A nanobody against the archaeal UPF0235 protein D7H99_01040

The only tryptophan in the archaeal UPF0235 protein D7H99_01040 sits in a loop, next to a glutamate. The site considered here included that loop, neighbouring strands, a lysine-rich stretch and one face of a helix. All structures and binding outcomes were predicted by computer, and none was measured in an assay.

The target sequence: MTLDGQAILHVKVHPAAKEEGIIGYNEWSGELKIAVKAIAEGGKANKALIHVISKSFNLPKEAVEITTGLKLKSKKVKLSTTDIQQIKDIIERKLA

The starting nanobody: QVQLQESGGGLVQAGGSLRLSCAASGNDDTILPMGWYRQAPGKEREFVASIYLETLTSYADSVKGRFTISRDNAKNTVYLQMNSLKPEDTAVYYCAVPGDYDDDSGDIYDYWGQGTQVTVSS

In silico complex, binder last:
Amino acid sequence: MTLDGQAILHVKVHPAAKEEGIIGYNEWSGELKIAVKAIAEGGKANKALIHVISKSFNLPKEAVEITTGLKLKSKKVKLSTTDIQQIKDIIERKLA
Amino acid sequence: QVQLQESGGGLVQAGGSLRLSCAASGNDDTILPMGWYRQAPGKEREFVASIYLETLTSYADSVKGRFTISRDNAKNTVYLQMNSLKPEDTAVYYCAVPGDYDDDSGDIYDYWGQGTQVTVSS
């Protein structure tokens, strides 16, 4: 499904973490570092990633899609949104 | 595919200023940092500055306080304001964006501009 507008994030997943959320970024790779509590087995980390992103950006989980890197820690995640600036603002606040 | 167009280089006397521009096109939906690197004759390419979003900036120690990176989202353009230039700032300046990566390997392919020459005379 394509909405009018999208934001694509490059993400590095940190599974099996004590706390979940956006924990940093790598300025060399351009990856947001996102921690999830779930382990990297059977798609558990991917489901947890979608939930963390959905909550972090106030989007329904259906607006969050892992488009690349399903079996890797480095992923592309598409956010279906008409307000890309809000996505940028949220990231800035969490990393500040 | 990201395409990068650099401009603003030239010859300037020490103590002078230049502003470099890097216009990006081709991947407007991807939220990525943009950065400046430079390569002087006989040296390896080195990091100068990067900007993530609008305000998350990083600088090499050698340019802190003299160079300022900024971004104009409306034009999808990143700028490098270079003040108090020194002869050792002479280099080809490249803008760069982290690129796409292969799903199977996770390799990241960076995109680079052609470079713009900055020459600082004494």
């Amino acid at each position: 499904m394509t909405l009018d507008g999208q934001a694509i994030l490059h993400v590095k997943v940190h599974p099996a973490a004590k706390e979940e959320g956006i924990i940093g970024y790598n300025e060399w790779s351009g990856e947001l570092k996102i921690a999830v509590k779930a382990i990297a087995e059977g798609g558990k980390a991917n489901k947890a990633l979608i939930h963390v992103i959905s909550k972090s950006f106030n989007l329904p989980k259906e607006a969050v899609e892992i488009t690349t890197g399903l079996k890797l820690k480095s992923k592309k995640v598409k956010l279906s949104t008409t307000d890309i600036q809000q996505i940028k603002d949220i990231i800035e606040r969490k990393l500040a | 595919q990201v395409q990068l167009q650099e401009s603003g280089g030239g010859l300037v006397q020490a103590g002078g200023s230049l502003r470099l521009s890097c216009a990006a096109s081709g991947n407007d939906d991807t939220i990525l940092p943009m950065g400046w690197y430079r390569q002087a004759p006989g040296k390896e390419r080195e990091f100068v500055a990067s900007i993530y979003l609008e305000t998350l900036t990083s600088y090499a120690d050698s340019v802190k306080g003299r160079f300022t990176i900024s971004r104009d989202n409306a034009k999808n353009t990143v700028y490098l304001q270079m003040n108090s230039l020194k002869p050792e700032d002479t280099a080809v300046y490249y803008c760069a964006v982290p690129g796409d990566y292969d799903d199977d390997s996770g390799d990241i392919y960076d995109y680079w501009g052609q470079g713009t020459q900055v020459t600082v005379s004494s």

Numbering runs sequentially along each chain, without an antibody scheme. Substitutions were always in the nanobody, and the residues they touched were the target's. Each mutant was built on, and compared with, the best design so far, called the reference.

1. The first mutant had phenylalanine in place of Asp29 in CDR1 and glutamine in place of Asp102 in CDR3. Asp29 had hydrogen-bonded to Gln6 and paired backbones with Ile8, while Asp102 grazed Leu72. Computed binding went down. No reliable pose emerged, so the cause stayed unclear.

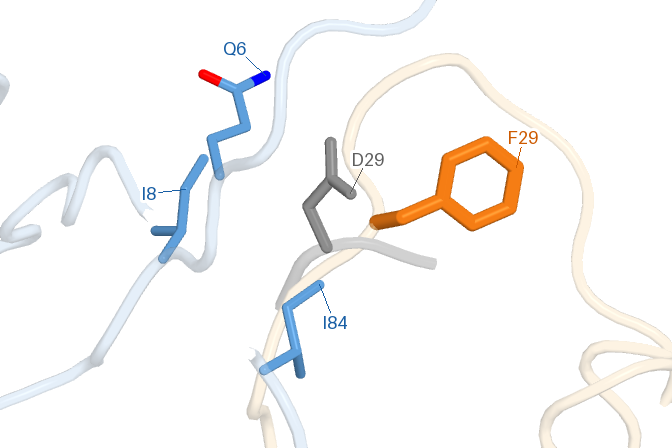
Phenylalanine in place of Asp29 near target Gln6, Ile8 and Ile84, with the old side chain gray, the new one orange and target residues blue. Only one of the repeated predictions is pictured each time, with dashes for its possible hydrogen bonds; the description keeps to bonds found in a majority of the models.

2. Next came asparagine in place of Asp29 and aspartate in place of Pro98, a CDR3 residue resting against Ser29 and Gly30 in the tryptophan's loop. The pair was disfavored by the calculation. The pose was uncertain, but an acid so near the target's Glu31 may have been unwelcome.

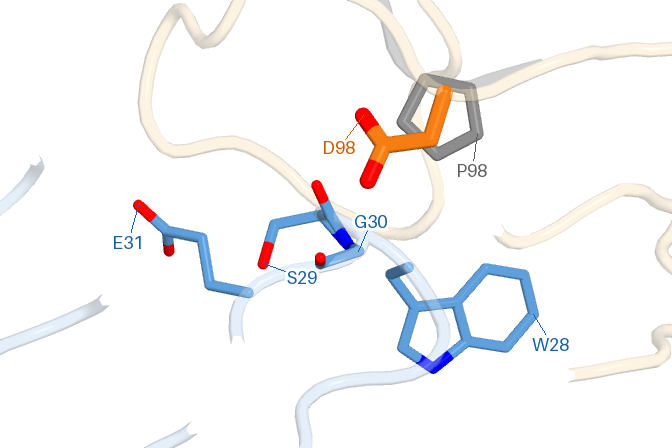
Aspartate in place of Pro98, overlaid on the reference pose beside target Trp28, Ser29, Gly30 and Glu31.

3. This mutant carried tyrosine in place of Thr55, threonine in place of Pro98 and glutamine in place of Tyr101. Thr55, in CDR2, had hydrogen-bonded to Glu92. Tyr101 had lain against His10 and Ser74 through Lys76, bonding to the backbone of both lysines. The mutant came out behind in the prediction, without a dependable pose. Losing that broad aromatic contact was one plausible cause.

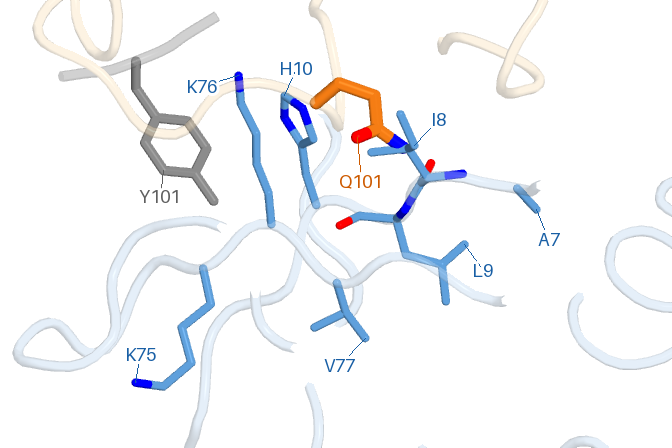
Glutamine in place of Tyr101, overlaid on the reference pose near target His10, Lys75 and Lys76.

4. CDR2 received methionine in place of Leu53 and arginine in place of Glu54. Leu53 had nestled against Lys88, Ile91 and Glu92 on the helix, and Glu54 sat near the like charge of Glu92. The mutant was predicted to bind worse and could not be placed with confidence. Removing a likely repulsion was not enough in this combination.

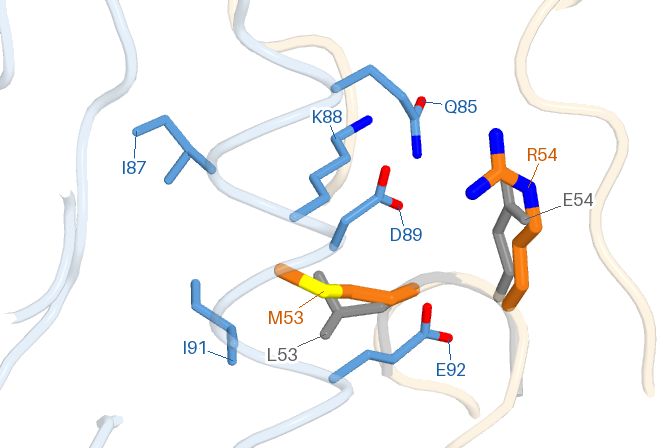
Methionine in place of Leu53 and arginine in place of Glu54, overlaid on the reference pose by target Lys88, Ile91 and Glu92.

5. Here there was leucine in place of Thr30, phenylalanine in place of Leu53 and glutamate in place of Asp103. Thr30 had touched Ile8, and Asp103 had touched Thr68 and bonded to the Gly69 backbone. This was a poorer predicted binder, with no trustworthy pose. All three side chains grew, so crowding was possible.

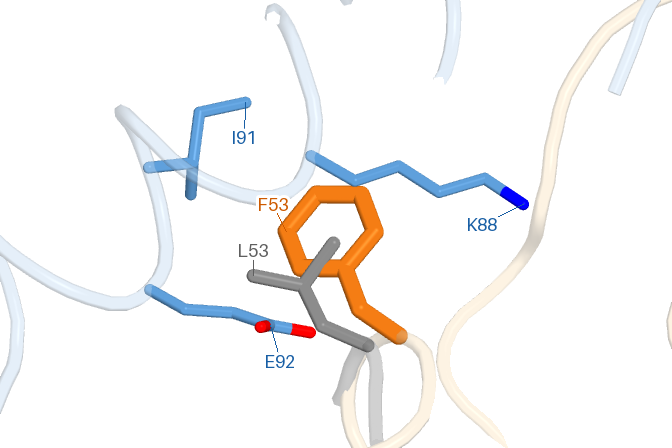
Phenylalanine in place of Leu53, with target Lys88, Ile91 and Glu92.

6. Valine went in place of Leu53, phenylalanine in place of Tyr101 and alanine in place of Gly106, which had brushed Leu72. Computed binding fell, and the pose was unresolved. Shorter reach toward the helix or the missing tyrosine hydroxyl could have mattered.

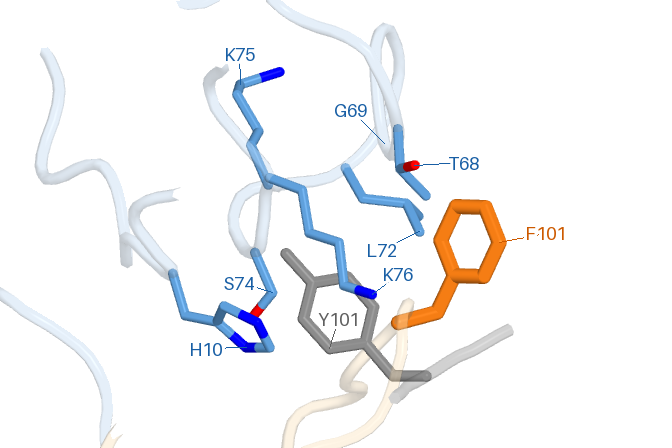
Phenylalanine in place of Tyr101, among target His10, Ser74, Lys75 and Lys76.

7. CDR2 took phenylalanine in place of Tyr52, serine in place of Glu54 and phenylalanine in place of Leu56. Tyr52 and Leu56 had both touched Tyr25 and Leu95, with the first also reaching Ile91 and the second Glu92. The mutant was predicted to bind better and became the reference. Phe52 met Tyr25 and Leu32, Phe56 met Glu92 and Leu95, and Ser54 hydrogen-bonded to Glu92. Trading repulsion for hydrogen bonds beside a greasy patch probably helped, although a few contacts elsewhere lapsed, including framework Phe47 against Trp28.

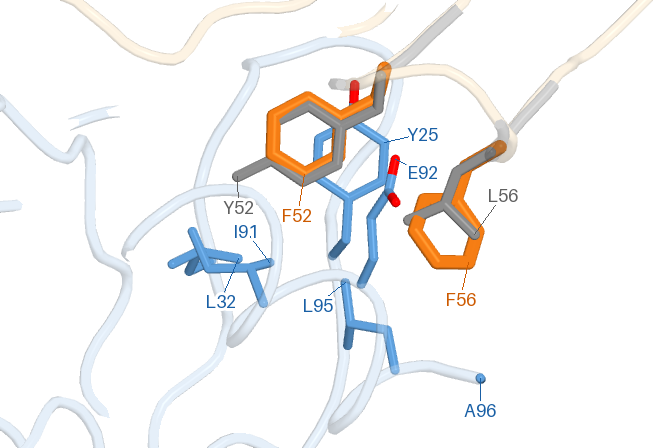
Phenylalanine in place of both Tyr52 and Leu56, near target Tyr25, Leu32, Glu92 and Leu95.

8. The next mutant had asparagine in place of Ser58, which hydrogen-bonded to Glu27, and tyrosine in place of Asp110, a CDR3 residue with no lasting contact. It came out ahead in the prediction, and both substitutions were carried forward. Asn58 kept the bond, Tyr110 bonded to the Trp28 backbone, and Phe47 returned to Trp28. A fuller grip on this loop was the likely benefit.

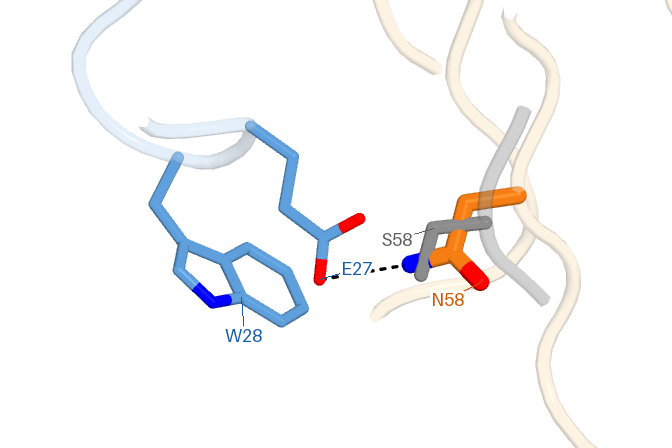
Asparagine in place of Ser58, beside target Glu27 and Trp28.

9. Aspartate went in place of Ser50, which skimmed Glu27, and proline in place of Phe56, by then against Tyr25, Glu92 and Leu95. Computed binding dropped sharply, leaving no credible pose. An acid facing an acid could explain this, as could a proline that constrained the backbone and removed aromatic packing.

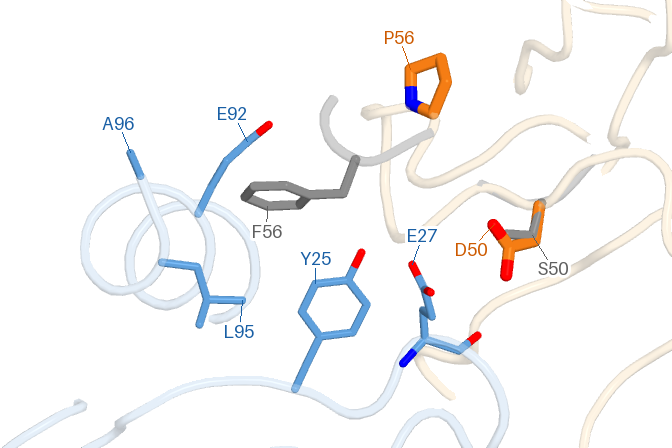
Proline in place of Phe56 and aspartate in place of Ser50, overlaid on the reference pose near target Tyr25, Glu27 and Leu95.

10. Phenylalanine went in place of both Asp29 and Tyr110, the partners of Gln6 and Ile8 and of the Trp28 backbone, respectively. The prediction was about level, so the reference stood. Phe29 still touched Gln6 and paired with Ile8, and Phe110 leaned on Trp28. Packing apparently could stand in for the two lost hydrogen bonds.

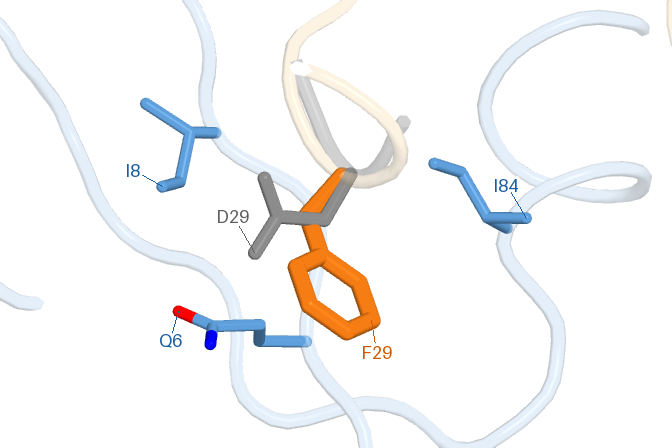
Phenylalanine in place of Asp29, with target Gln6, Ile8 and Ile84.

11. This mutant had isoleucine in place of Thr30, next to Ile8, and phenylalanine in place of Leu53, on the helix. It was strongly disfavored by the calculation and had no settled pose. Every mutant replacing Leu53 had fallen behind, suggesting a snug fit, though that position was never changed alone.

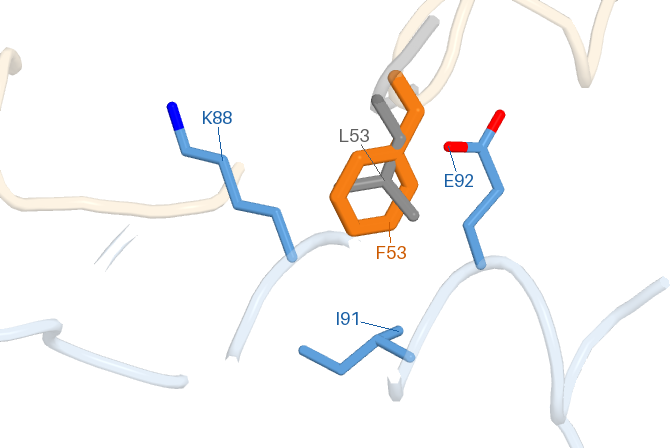
Phenylalanine in place of Leu53, facing target Lys88, Ile91 and Glu92.

12. CDR3 received glutamate in place of Asp103, which now only grazed Leu72, and proline in place of Ile108, which touched Ser29 and Glu31. Computed binding was essentially unchanged, and neither was kept. Glu103 stayed peripheral and Pro108 made no steady contact, so the isoleucine's packing seemed dispensable.

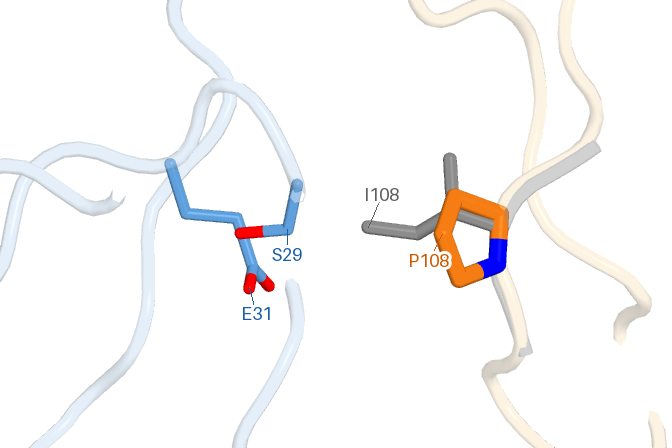
Proline in place of Ile108, near target Ser29 and Glu31.

13. Then came glutamine in place of Thr30, by Ile8, and tyrosine in place of Ser50, at the edge of Glu27. The mutant was predicted to bind worse. Gln30 added a hydrogen bond to His10, and Tyr50 lay against Glu27 and Trp28. However, Ile31 lost Leu9 and Tyr101 lost a bond it had formed to Glu31, so the larger side chains may have disturbed more useful contacts.

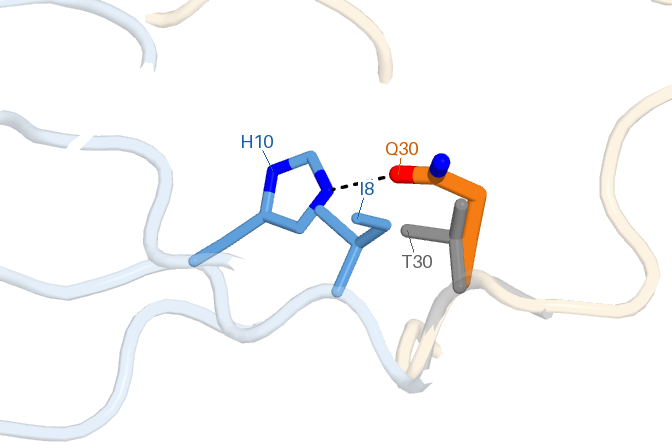
Glutamine in place of Thr30, with target Ile8 and His10.

14. This mutant combined methionine in place of Ile31, glutamate in place of Pro98 and arginine in place of Gly106. Ile31 had paired backbones with Ile8 and lodged among Leu9, Ile84, Ile87, Lys88 and Ile91. Pro98 touched Ser29, and Gly106 brushed Leu72. The mutant came out far behind, with no reliable pose. Disturbing the hydrophobic seat between strand and helix was one reasonable suspect.

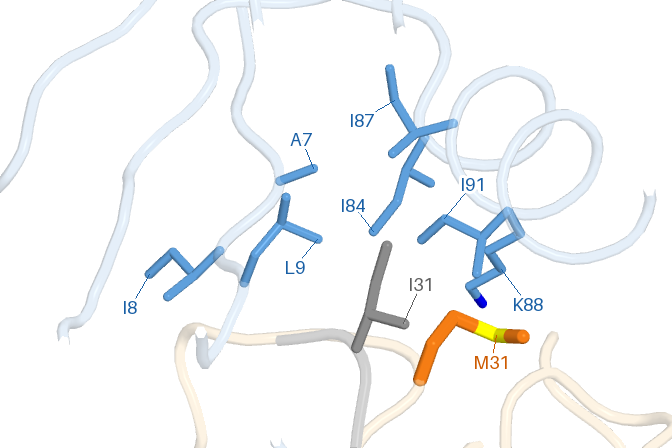
Methionine in place of Ile31, overlaid on the reference pose among target Leu9, Ile84, Ile87, Lys88 and Ile91.

15. Valine went in place of Thr30, leucine in place of Phe56 and serine in place of Asn58, residues that had met Ile8, the patch around Leu95, and Glu27, respectively. Predicted binding hardly moved, and the reference stayed. The replacements kept those partners. Since two were reversions, the earlier gains may have owed more to positions 52, 54 and 110.

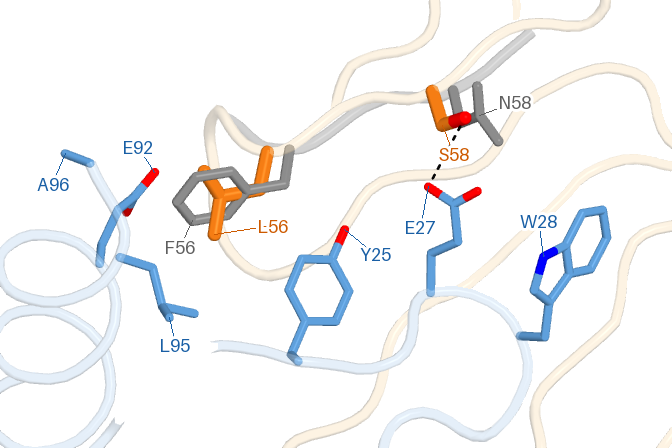
Leucine in place of Phe56 and serine in place of Asn58, near target Tyr25, Glu27, Trp28 and Leu95.

16. Next were valine in place of Asp29, at Gln6 and Ile8, and leucine in place of Tyr101, which spanned His10, Glu31 and Ser74 through Lys76. This was a much poorer predicted binder. Val29 had no steady partner, and CDR1 lost its backbone pairing with Ile8. Leu101 still reached the lysines but not His10 or Glu31, suggesting that hydrophobic bulk could not replace a hydrogen-bonding ring.

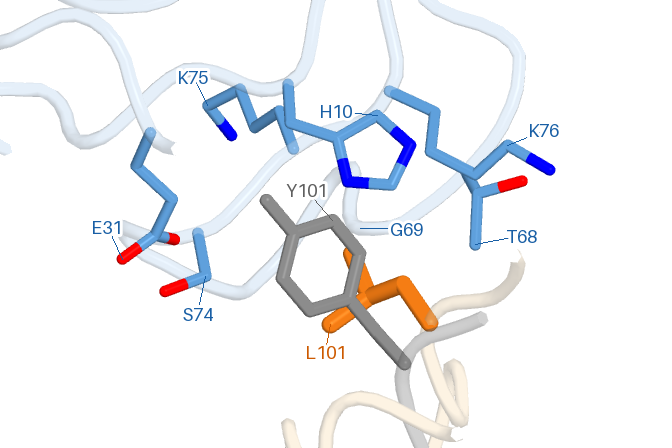
Leucine in place of Tyr101, with target His10, Glu31, Thr68, Lys75 and Lys76.

17. Tryptophan went in place of Phe56, against Tyr25, Glu92 and Leu95, and serine in place of Ile108, against Ser29 and Glu31. Computed binding went down. Trp56 touched Leu95 and Ala96 at the helix end, Ser108 had no stable contact, and Tyr101 lost its Glu31 bond. Because losing the packing at position 108 had been tolerated before, the bulky ring was the likelier cause.

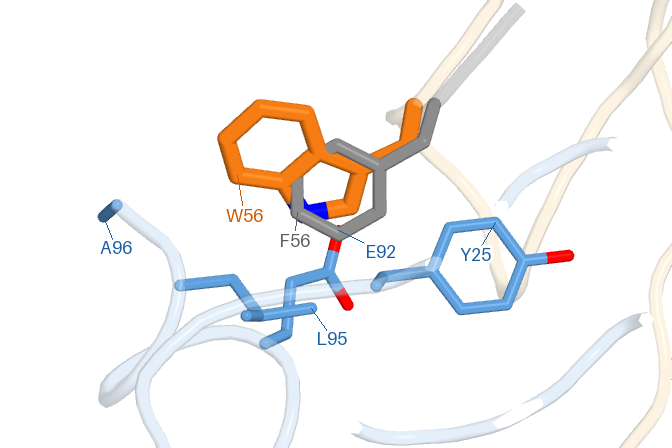
Tryptophan in place of Phe56, near target Tyr25, Glu92, Leu95 and Ala96.

18. CDR1 took phenylalanine in place of Asp29, the partner of Gln6 and Ile8, and threonine in place of Leu32, which lay against His10. The calculation favored this mutant, and it became the reference. Phe29 had no steady contact, but Thr32 hydrogen-bonded to the Ile8 backbone. The earlier backbone pairing disappeared as the binder's Asp28 and Thr30 met Ile84, with Thr30 also reaching Lys88. Phe29 had brought no gain in other combinations, so Thr32 may have enabled this rearrangement.

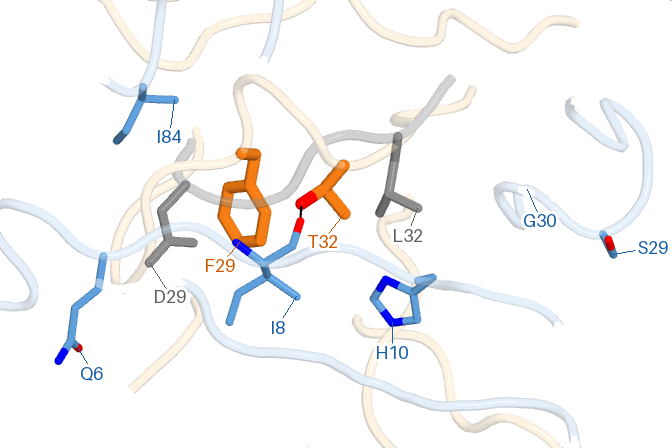
Phenylalanine in place of Asp29 and threonine in place of Leu32, near target Gln6, Ile8, His10 and Ile84.

19. This mutant had threonine in place of Asn58, asparagine in place of Tyr101 and glycine in place of Asp103. Asn58 had rested on Glu27 and Trp28. Tyr101 had bonded to Glu31 and Thr68 while lying along Leu72 and Ser74 through Lys76, and Asp103 had bonded to the Gly69 and Leu70 backbones. The mutant was predicted to bind far worse. The pose shifted, Thr58 only skimmed Glu27, and positions 101 and 103 lost all steady contact, probably releasing the hold of CDR3.

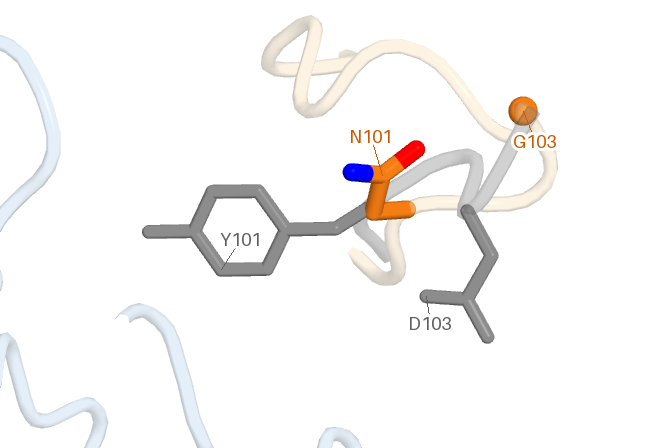
Asparagine in place of Tyr101 and glycine in place of Asp103, with the reference laid onto the new pose and no target residue near enough to draw.

The best design was mutant 18, with Phe29, Thr32, Phe52, Ser54, Phe56, Asn58 and Tyr110. It was predicted to bind far better than the start, with a confidently modelled interface.

Its sequence: QVQLQESGGGLVQAGGSLRLSCAASGNDFTITPMGWYRQAPGKEREFVASIFLSTFTNYADSVKGRFTISRDNAKNTVYLQMNSLKPEDTAVYYCAVPGDYDDDSGDIYYYWGQGTQVTVSS

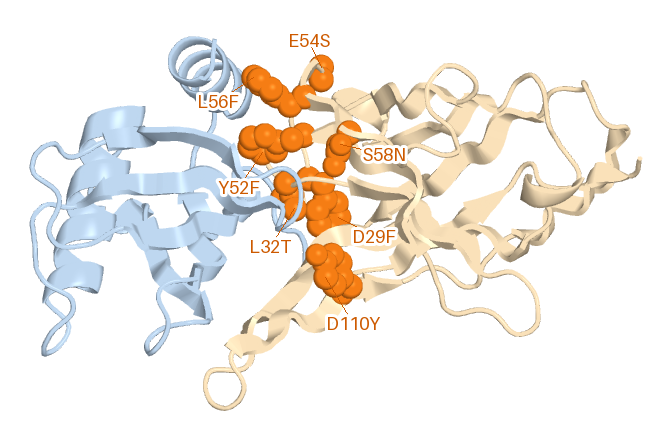
The final complex, with the target pale blue, the binder pale orange and side chains differing from the start as orange spheres.

So what did this target want from a binder? The predictions favored hydrophobic side chains along its helix: Ile31 between strand and helix, Leu53 against Lys88, Ile91 and Glu92, Phe52 by Tyr25, and phenylalanine or leucine at position 56 by Leu95. They favored small polar residues at position 32, facing the Ile8 backbone, and at 54 and 58, near Glu92 and Glu27, together with Phe47 against Trp28. In CDR3 they favored an aromatic at 110 and a hydrogen-bonding ring at Tyr101. Around that tyrosine, Asp103 bonded to the target's backbone, while Asp100 and Asp104 formed salt bridges with Lys76 and Lys71.

The predictions argued against acids beside the target's glutamates, proline or tryptophan at position 56, and replacing Ile31, Leu53, Pro98 or Tyr101. Because substitutions always came in groups, each of these preferences remained an inference.